# Substitutions in a nanobody against a bacterial DUF433 domain-containing protein

Target, a bacterial DUF433 domain-containing protein: MKGARTMQAVASWISKKADRCGGDACIRDTRIPVWVLVGYRRLGTTDHEILRAYPTLLAGDLEAAWDYLAKNPEEIATAIRENQEGADGFVE

Starting nanobody binder, numbered sequentially along the chain: QVQLQESGGGLVQPGGSLRLSCTASESIVFNLSVGWYRQISGKERELVARIRIFSGSTDYSDSVKGRFTITRDNTKNTVYLQMNSLKRGDTAVYYCNANYLDGDSFEDIWGQGTQVTVSS

Structure prediction before any mutation:
């Protein structure tokens, strides 16, 4: 049995501030945007793999991100599209 | 620090084919774009092909359109460049390039390069 509190009951929340993640929704006071997490999920990346790649995230943070996506699907789709089209000098 | 490893370069005759691979050292590093640039001897490095990681949209230089195809393995951190109908003018060092966000920090990283030589 692993320790009963390896995953703490820490409040997870989504913030939107102009000075963080370019104003996109991001996890708590981190600089990890929800749209990045959703992008990886859609590619088939598991929650476990995401948490390993972003050690500042908590398991509850992913639950908060998925809930945010469920409530704001068009916002997240737009964020993915805009960030992908604007990356590395791509211009139309 | 994320590192990019290219493979697949070599010597090929005109009209031949090669497939380049680019693999990142970390499992989820590509979140903006990944692509290939080349440096022909005596010239500046130029874009060959690029793919956006989540949208899948691509760019190709005019000189390779219809001959080269960039693809991404959705289950791996690997991107491929299929080079068909190779010409002597395609001789160059080919570099993998990835752009990704790590938080708000934009990262622009390069592989070491792999030589492609098209010669009879």
């Amino acid at each position: 049995m692993k320790g009963a509190r390896t995953m703490q009951a820490v409040a997870s929340w989504i913030s939107k501030k102009a000075d963080r993640c370019g104003g996109d929704a991001c996890i708590r006071d981190t600089r990890i945007p929800v749209w990045v997490l959703v992008g990886y999920r859609r590619l088939g990346t598991t929650d476990h793999e995401i948490l390993r790649a972003y050690p500042t995230l908590l398991a509850g943070d992913l639950e908060a991100a998925w809930d945010y996506l469920a409530k704001n699907p068009e916002e997240i789709a737009t964020a993915i599209r805009e960030n992908q089209e604007g990356a590395d000098g791509f211009v139309e | 620090q994320v590192q990019l490893q290219e493979s697949g370069g070599g010597l090929v005759q005109p009209g031949g084919s090669l497939r380049l691979s680019c693999t990142a050292s970390e499992s989820i590093v590509f979140n903006l774009s990944v692509g290939w640039y080349r440096q022909i001897s005596g010239k500046e490095r130029e874009l060959v092909a690029r793919i956006r990681i989540f949208s899948g949209s691509t760019d190709y230089s005019d000189s390779v359109k219809g001959r080269f195809t960039i693809t991404r393995d959705n289950t791996k951190n690997t991107v491929y460049l299929q080079m068909n109908s190779l010409k002597r003018g395609d001789t160059a060092v080919y570099y993998c390039n990835a752009n990704y966000l790590d938080g708000d920090s934009f990262e622009d990283i390069w592989g070491q390069g792999t030589q492609v030589t098209v010669s009879s």

All structures and effects on binding reported here were computed, and none was measured in an experiment.

## F54Y

The binder was modified by F54Y, and its predicted affinity fell sharply. In CDR2, F54 had packed against target W35, G39, Y40, L43 and Q84, with a backbone hydrogen bond to Q84. The variant could not be placed with confidence. Tyrosine adds only a hydroxyl, which suggests that this largely hydrophobic site had no room or partner for a polar tip.

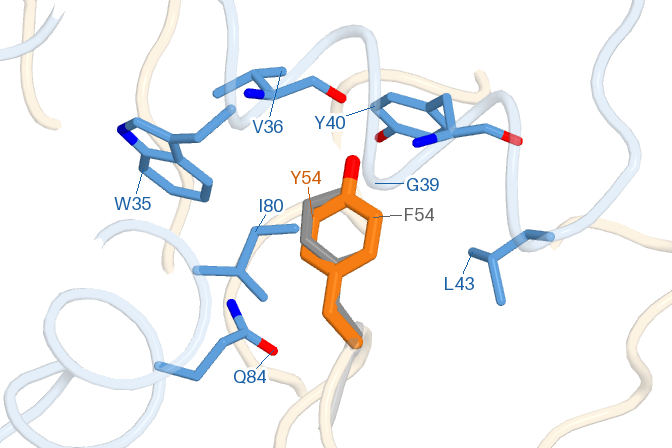
F54Y overlaid on the earlier pose near target W35, Y40, L43 and Q84, with the old side chain gray, the new one orange and target residues blue. Throughout, dashed lines are the polar contacts of just the one model drawn; some don't hold up in repeat predictions, and the text doesn't count them.

## F54L

In silico, F54L greatly lowered affinity relative to the starting design, and again no reliable pose emerged. Leucine is hydrophobic but smaller and not flat, so it probably could not reproduce the ring's packing against target W35 and Y40.

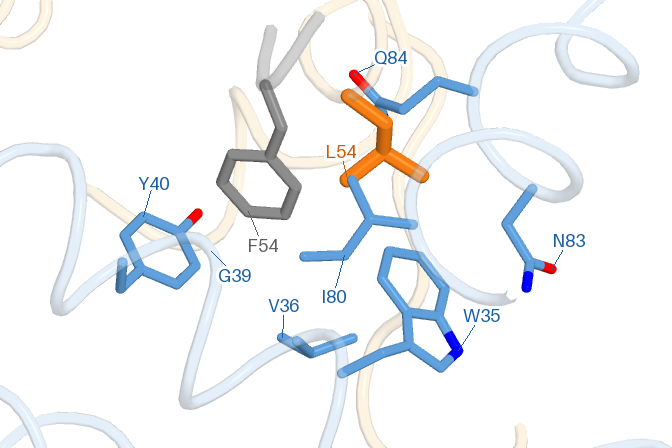
F54L overlaid on the earlier pose near target W35, V36, Y40 and Q84.

## N31D, F54M and N99R

Under N31D, F54M and N99R, computed affinity dropped steeply, leaving the pose uncertain. Binder N31 in CDR1 had packed against target V36 and Y40 and made a backbone hydrogen bond to Q84, whereas N99 in CDR3 had only grazed target D88. Losing the F54 ring may have been sufficient, but the effects could not be separated.

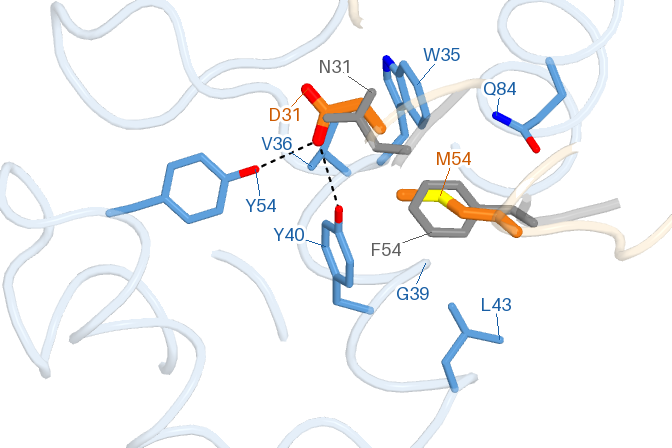
F54M and N31D near target W35, V36, Y40 and Q84.

## F54L, N99H and D104W

The next design combined F54L, N99H and D104W, and predicted affinity was much worse. No dependable pose was found. Binder D104 in CDR3 had formed a salt bridge with target R31 and a hydrogen bond to the backbone of C21. Tryptophan removed that charge, although F54L alone had already been as disruptive to the pose.

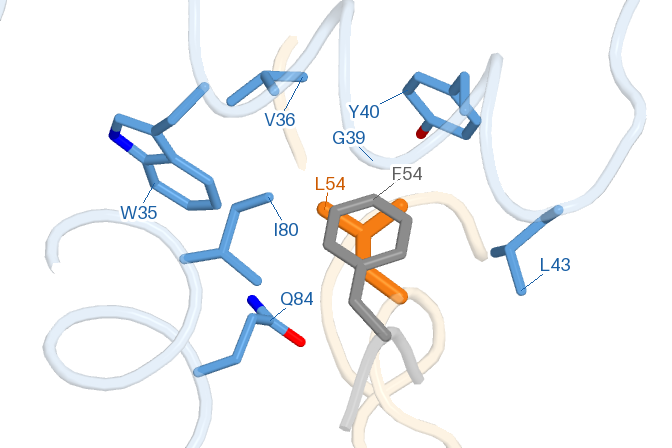
F54L near target W35, Y40, L43 and Q84.

## G103D

When G103D was introduced into CDR3, predicted affinity rose, and this became the best design so far. The glycine had scarcely reached target R31, whereas the aspartate packed against target T56 in a shifted pose. Binder N31 gained hydrogen bonds to target Y40 and Y54, and the backbone of binder L101 also bonded to target Y54. Binder F30 lost its backbone bond to Y40, and R50 lost its packing and salt bridge with target D88. The benefit may therefore have come from reseating the loops as much as from the new side chain.

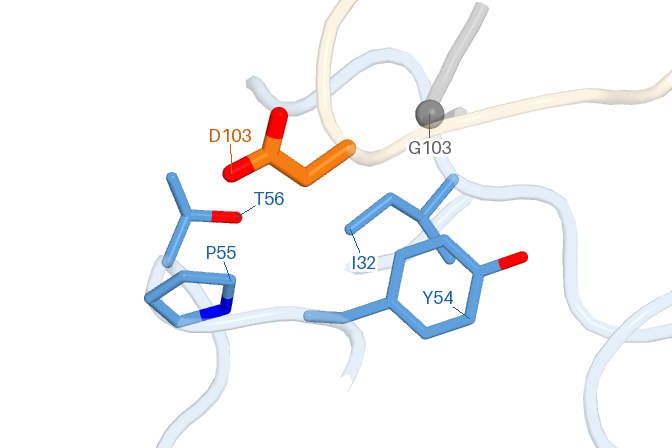
G103D near target I32, Y54, P55 and T56, with the old binder overlaid on the new pose.

## N31D, F54M and D102G

The variant adding N31D, F54M and D102G was predicted to bind far more weakly than the G103D design, and its placement was unresolved. Binder D102 had made only marginal contact with target Y54. The likelier causes were the loss of the F54 ring and the charge at position 31, where asparagine had been hydrogen-bonding to target Y40 and Y54.

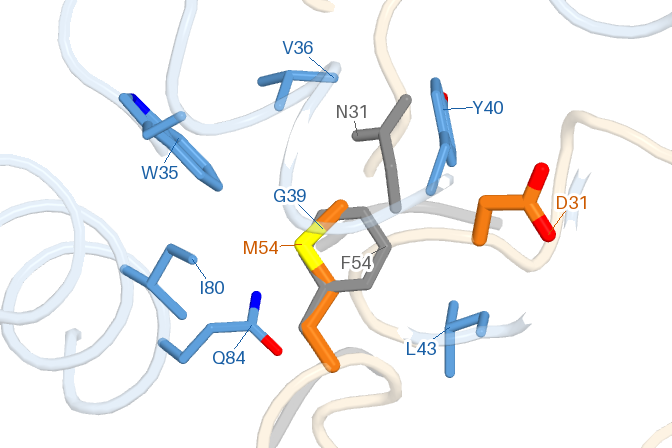
F54M and N31D near target W35, V36, Y40 and Q84.

## D108N

Modification by D108N raised predicted affinity, and the substitution was carried forward with G103D. Neither residue at this CDR3 position contacted the target consistently. Elsewhere, binder R50 recovered its salt bridge with target D88, while binder N31 and L101 lost their hydrogen bonds to target Y54. Removing a negative charge plausibly eased the approach of the target's acidic C-terminal tail, which includes D88 and E92.

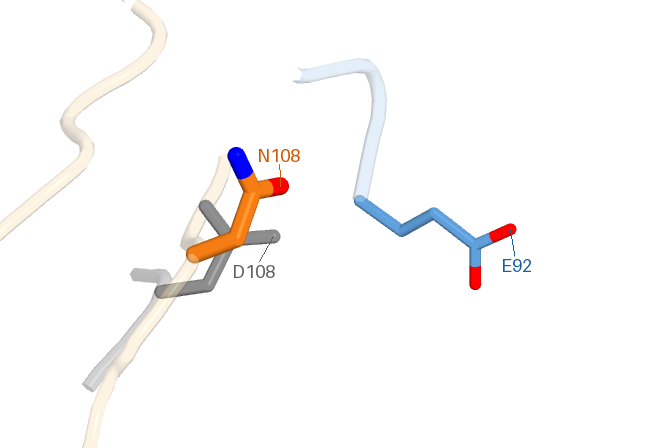
D108N near target E92.

## V29L, F30L and D102T

In the models, V29L, F30L and D102T together lowered affinity relative to the best design so far. In CDR1, L29 brushed target Y40 and A53 where valine had brushed only Y40, and L30 kept the backbone bond to Y40 then made by F30. Binder T102 lightly touched target R31 and Y54. New hydrogen bonds appeared from binder R52, L101 and D103 to target Q84, Y54 and T56, respectively, so the contacts did not explain the decline.

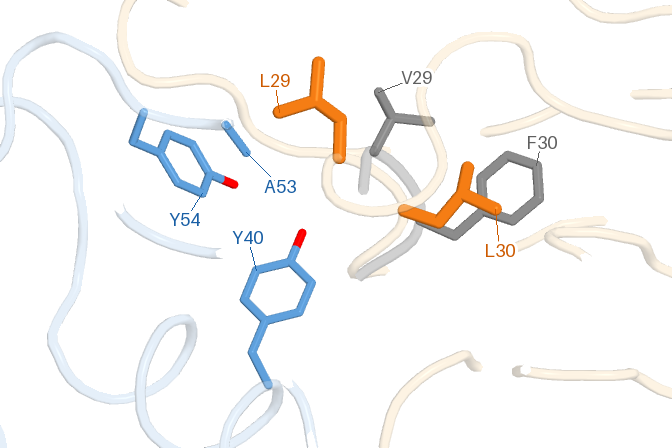
V29L and F30L near target Y40, A53 and Y54.

## L32F, R52Q and F54W

With L32F, R52Q and F54W, predicted affinity moved far downward, and no convincing complex was obtained. Binder L32 had packed against target W35 and N83, and binder R52 had lain against Q84 while pairing with D88. The larger rings may have crowded the surface around W35, and glutamine could not preserve the salt bridge.

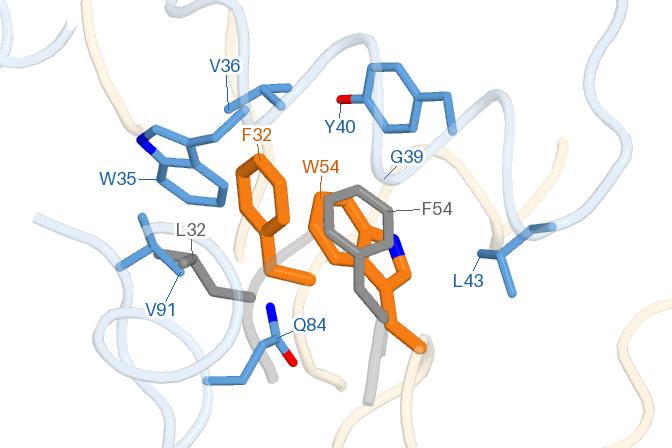
F54W and L32F near target W35, V36, Y40 and Q84.

## D102T

D102T was then tested alone, and computed affinity worsened. The aspartate had no persistent contact, and threonine only skimmed target Y54. Binder N31 gained a hydrogen bond to that tyrosine, and binder R52 and S55 gained contacts with target Q84. These changes offered no reason for the loss, but the result showed that removing a CDR3 negative charge was not always helpful.

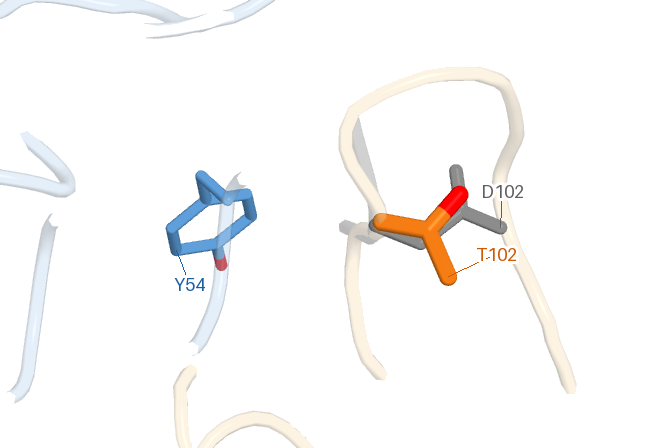
D102T near target Y54.

## F30L

When F30L alone was placed in the best design so far, predicted affinity fell. The backbone hydrogen bond from position 30 to target Y40 gave way to a faint contact, although binder D104 bonded to the backbone of target C21 and W110 packed against target V91. Because the same Y40 bond had survived in the earlier F30L combination, its loss was not an inevitable effect of leucine.

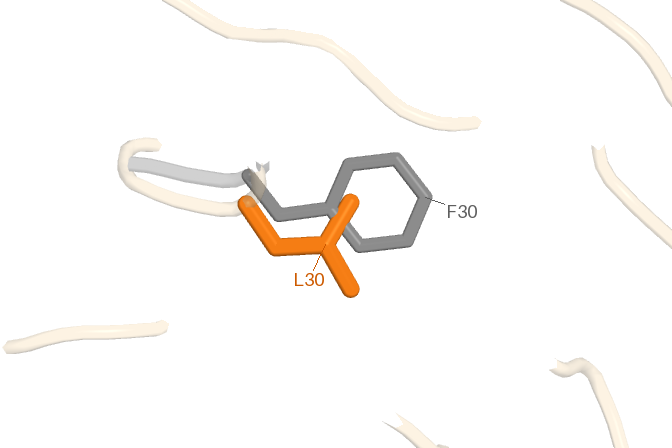
F30L, with no target residue close enough to be drawn.

## R52K, F54D and D104S

The R52K, F54D and D104S variant was expected to bind much more weakly, and it yielded no trustworthy pose. Lysine retained the charge that binder R52 had offered target D88, and binder D104 had by then been only loosely touching target R31. Placing a carboxylate in the hydrophobic site of F54 was the most likely liability, although it was not tested alone.

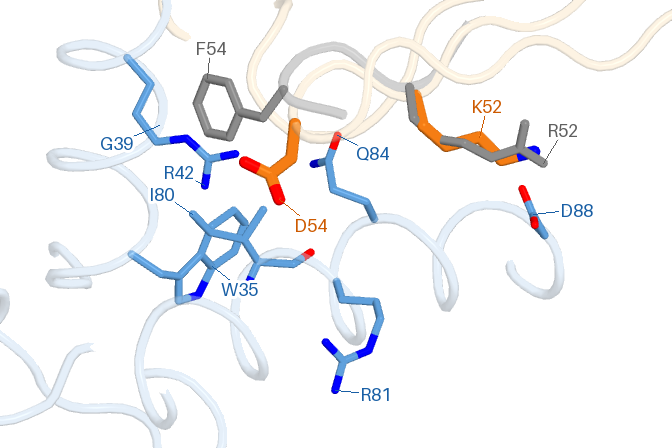
F54D and R52K overlaid on the earlier pose near target W35, R42, Q84 and D88.

## F30L, S55T and N99F

The binder was modified by F30L, S55T and N99F, and its predicted affinity rose, making this the best design so far. Binder N99 had lacked a stable contact, whereas F99 packed against target A87 and G89, small residues that can let a ring lie close to the main chain. In CDR2, T55 kept the backbone bond to target Q84 and added packing against it. L30 retained the backbone bond to target Y40.

Binder S33 also gained packing and a hydrogen bond at target A87, and framework Y37 bonded to the backbone of target F90, while binder F106 lost its packing on F90. Since F30L alone had been unfavorable, S55T, N99F or the combination probably supplied the gain.

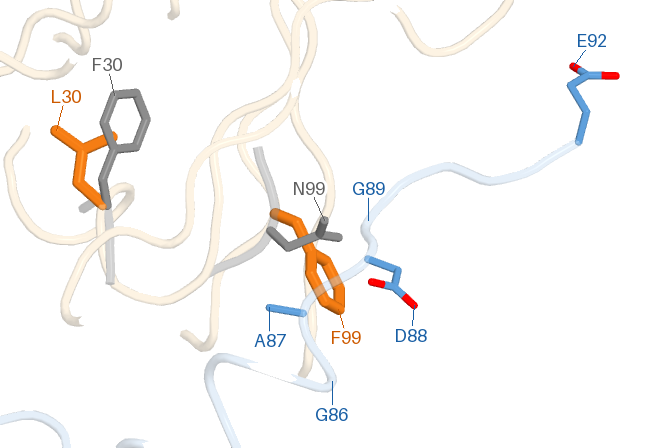
N99F and F30L, with target G86, A87, D88, G89 and E92.

## N31H

In silico, N31H greatly reduced affinity relative to the best design so far. Asparagine had packed against and hydrogen-bonded to target Y40, with a backbone bond to Q84, but histidine merely grazed Y40. Binder S27, I28 and L32 also lost contacts with target Y40, Y54 and A87, respectively, although L101 gained packing on target Y54. The bulkier ring apparently unseated much of CDR1.

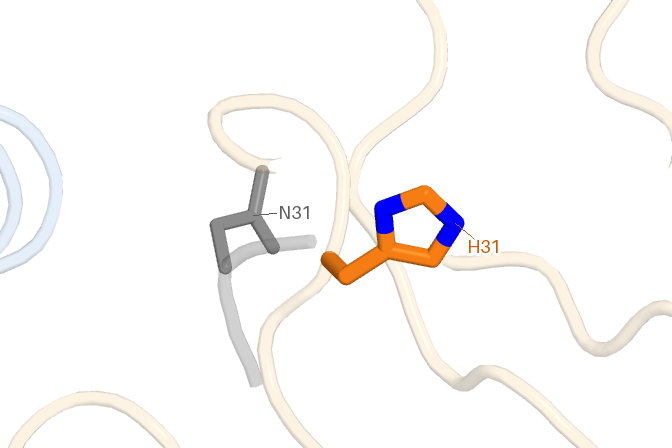
N31H with the old binder overlaid on the new pose and no target residue close enough to be drawn.

## R50Y

Under R50Y, computed affinity declined sharply. This CDR2 arginine had held target D88 through packing, a salt bridge and a hydrogen bond to its backbone, and tyrosine kept only the packing. The pose shifted, and binder S27, I28 and N31 lost their hydrogen bonds to target Y40. The charge pair thus seemed to help position the whole binder.

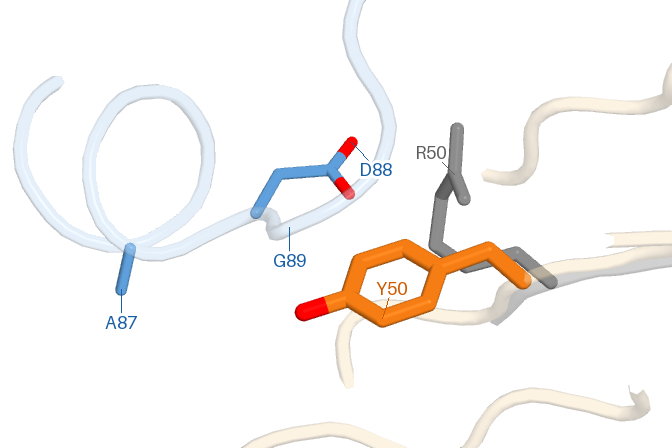
R50Y near target A87, D88 and G89.

## N108D

The reversion N108D was examined next, and predicted affinity was far worse, with no credible pose. In the best design so far, binder N108 had hydrogen-bonded to the backbone of target F90. Aspartate lacks the amide's donor group and would restore a negative charge beside the acidic tail, consistent with the earlier benefit of D108N.

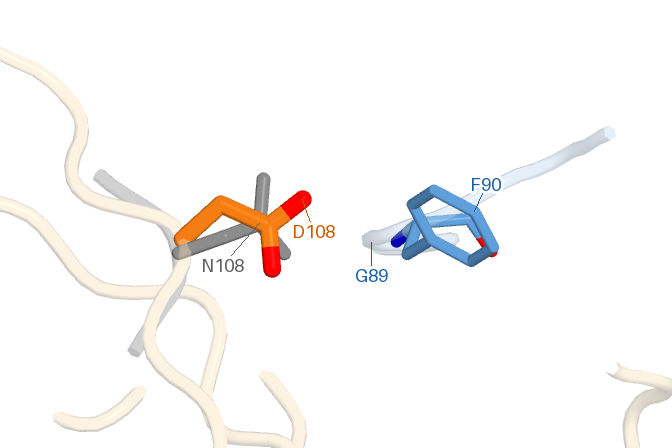
N108D overlaid on the earlier pose near target G89 and F90.

## S33F

When S33F was introduced into CDR1, predicted affinity fell steeply. Serine had packed against target A87 and hydrogen-bonded to its backbone, whereas phenylalanine packed against target Q84 and F90. Binder L32 and L101 gained backbone bonds to target Q84 and Y54, but L32 lost its packing on A87, R50 its bond to the D88 backbone, and S27 its bond to Y40. The ring probably displaced the tail from a close fit that a small polar residue had allowed.

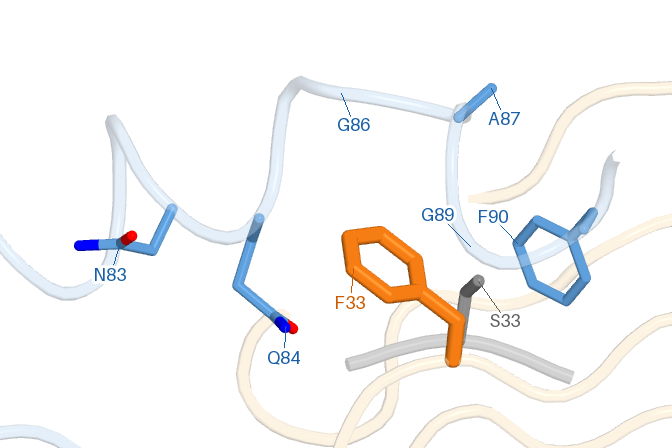
S33F near target Q84, A87, G89 and F90.

## The best design and what the predictions favored

The best design overall carried F30L, S55T, N99F, G103D and D108N. Its interface was modelled with confidence, and its predicted binding was far better than that of the starting design.

Final sequence: QVQLQESGGGLVQPGGSLRLSCTASESIVLNLSVGWYRQISGKERELVARIRIFTGSTDYSDSVKGRFTITRDNTKNTVYLQMNSLKRGDTAVYYCNAFYLDDDSFENIWGQGTQVTVSS

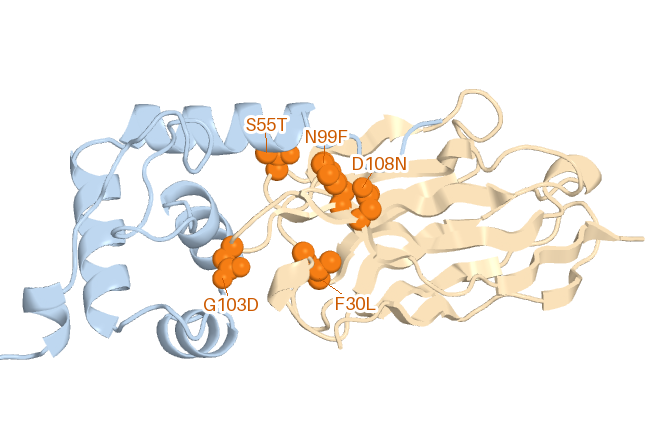
The final complex, with the target pale blue, the binder pale orange and side chains that differ from the start as orange spheres.

On the target's helices, the predictions favored phenylalanine at binder position 54, packed among target W35, V36, G39, Y40, L43 and Q84. Neither tyrosine nor leucine could replace it, and every combination that altered it lost the pose. They also favored a compact amide at binder position 31, bonded to target Y40, with the surrounding CDR1 backbone holding Y40 and the CDR2 backbone holding Q84.

Along the target's tail, the models preferred arginine at binder position 50, joined by R52 in pairing with D88, a small polar residue at 33 beside A87, and a neutral amide at 108 beside F90. Binder F99 and T55 added packing, although their benefit was seen only in combination. Aspartate was preferred at binder positions 102 and 103, and D104 paired with target R31, so the value of negative charge depended on its location.

The changes to avoid, according to the predictions, were replacing F54, introducing the tested rings at binder positions 31, 33 or 50, and adding negative charge beside the acidic tail. Binder E44 and D59 remained close to target E92 and D88, respectively, and whether relieving those like-charge pairs would help was not tested.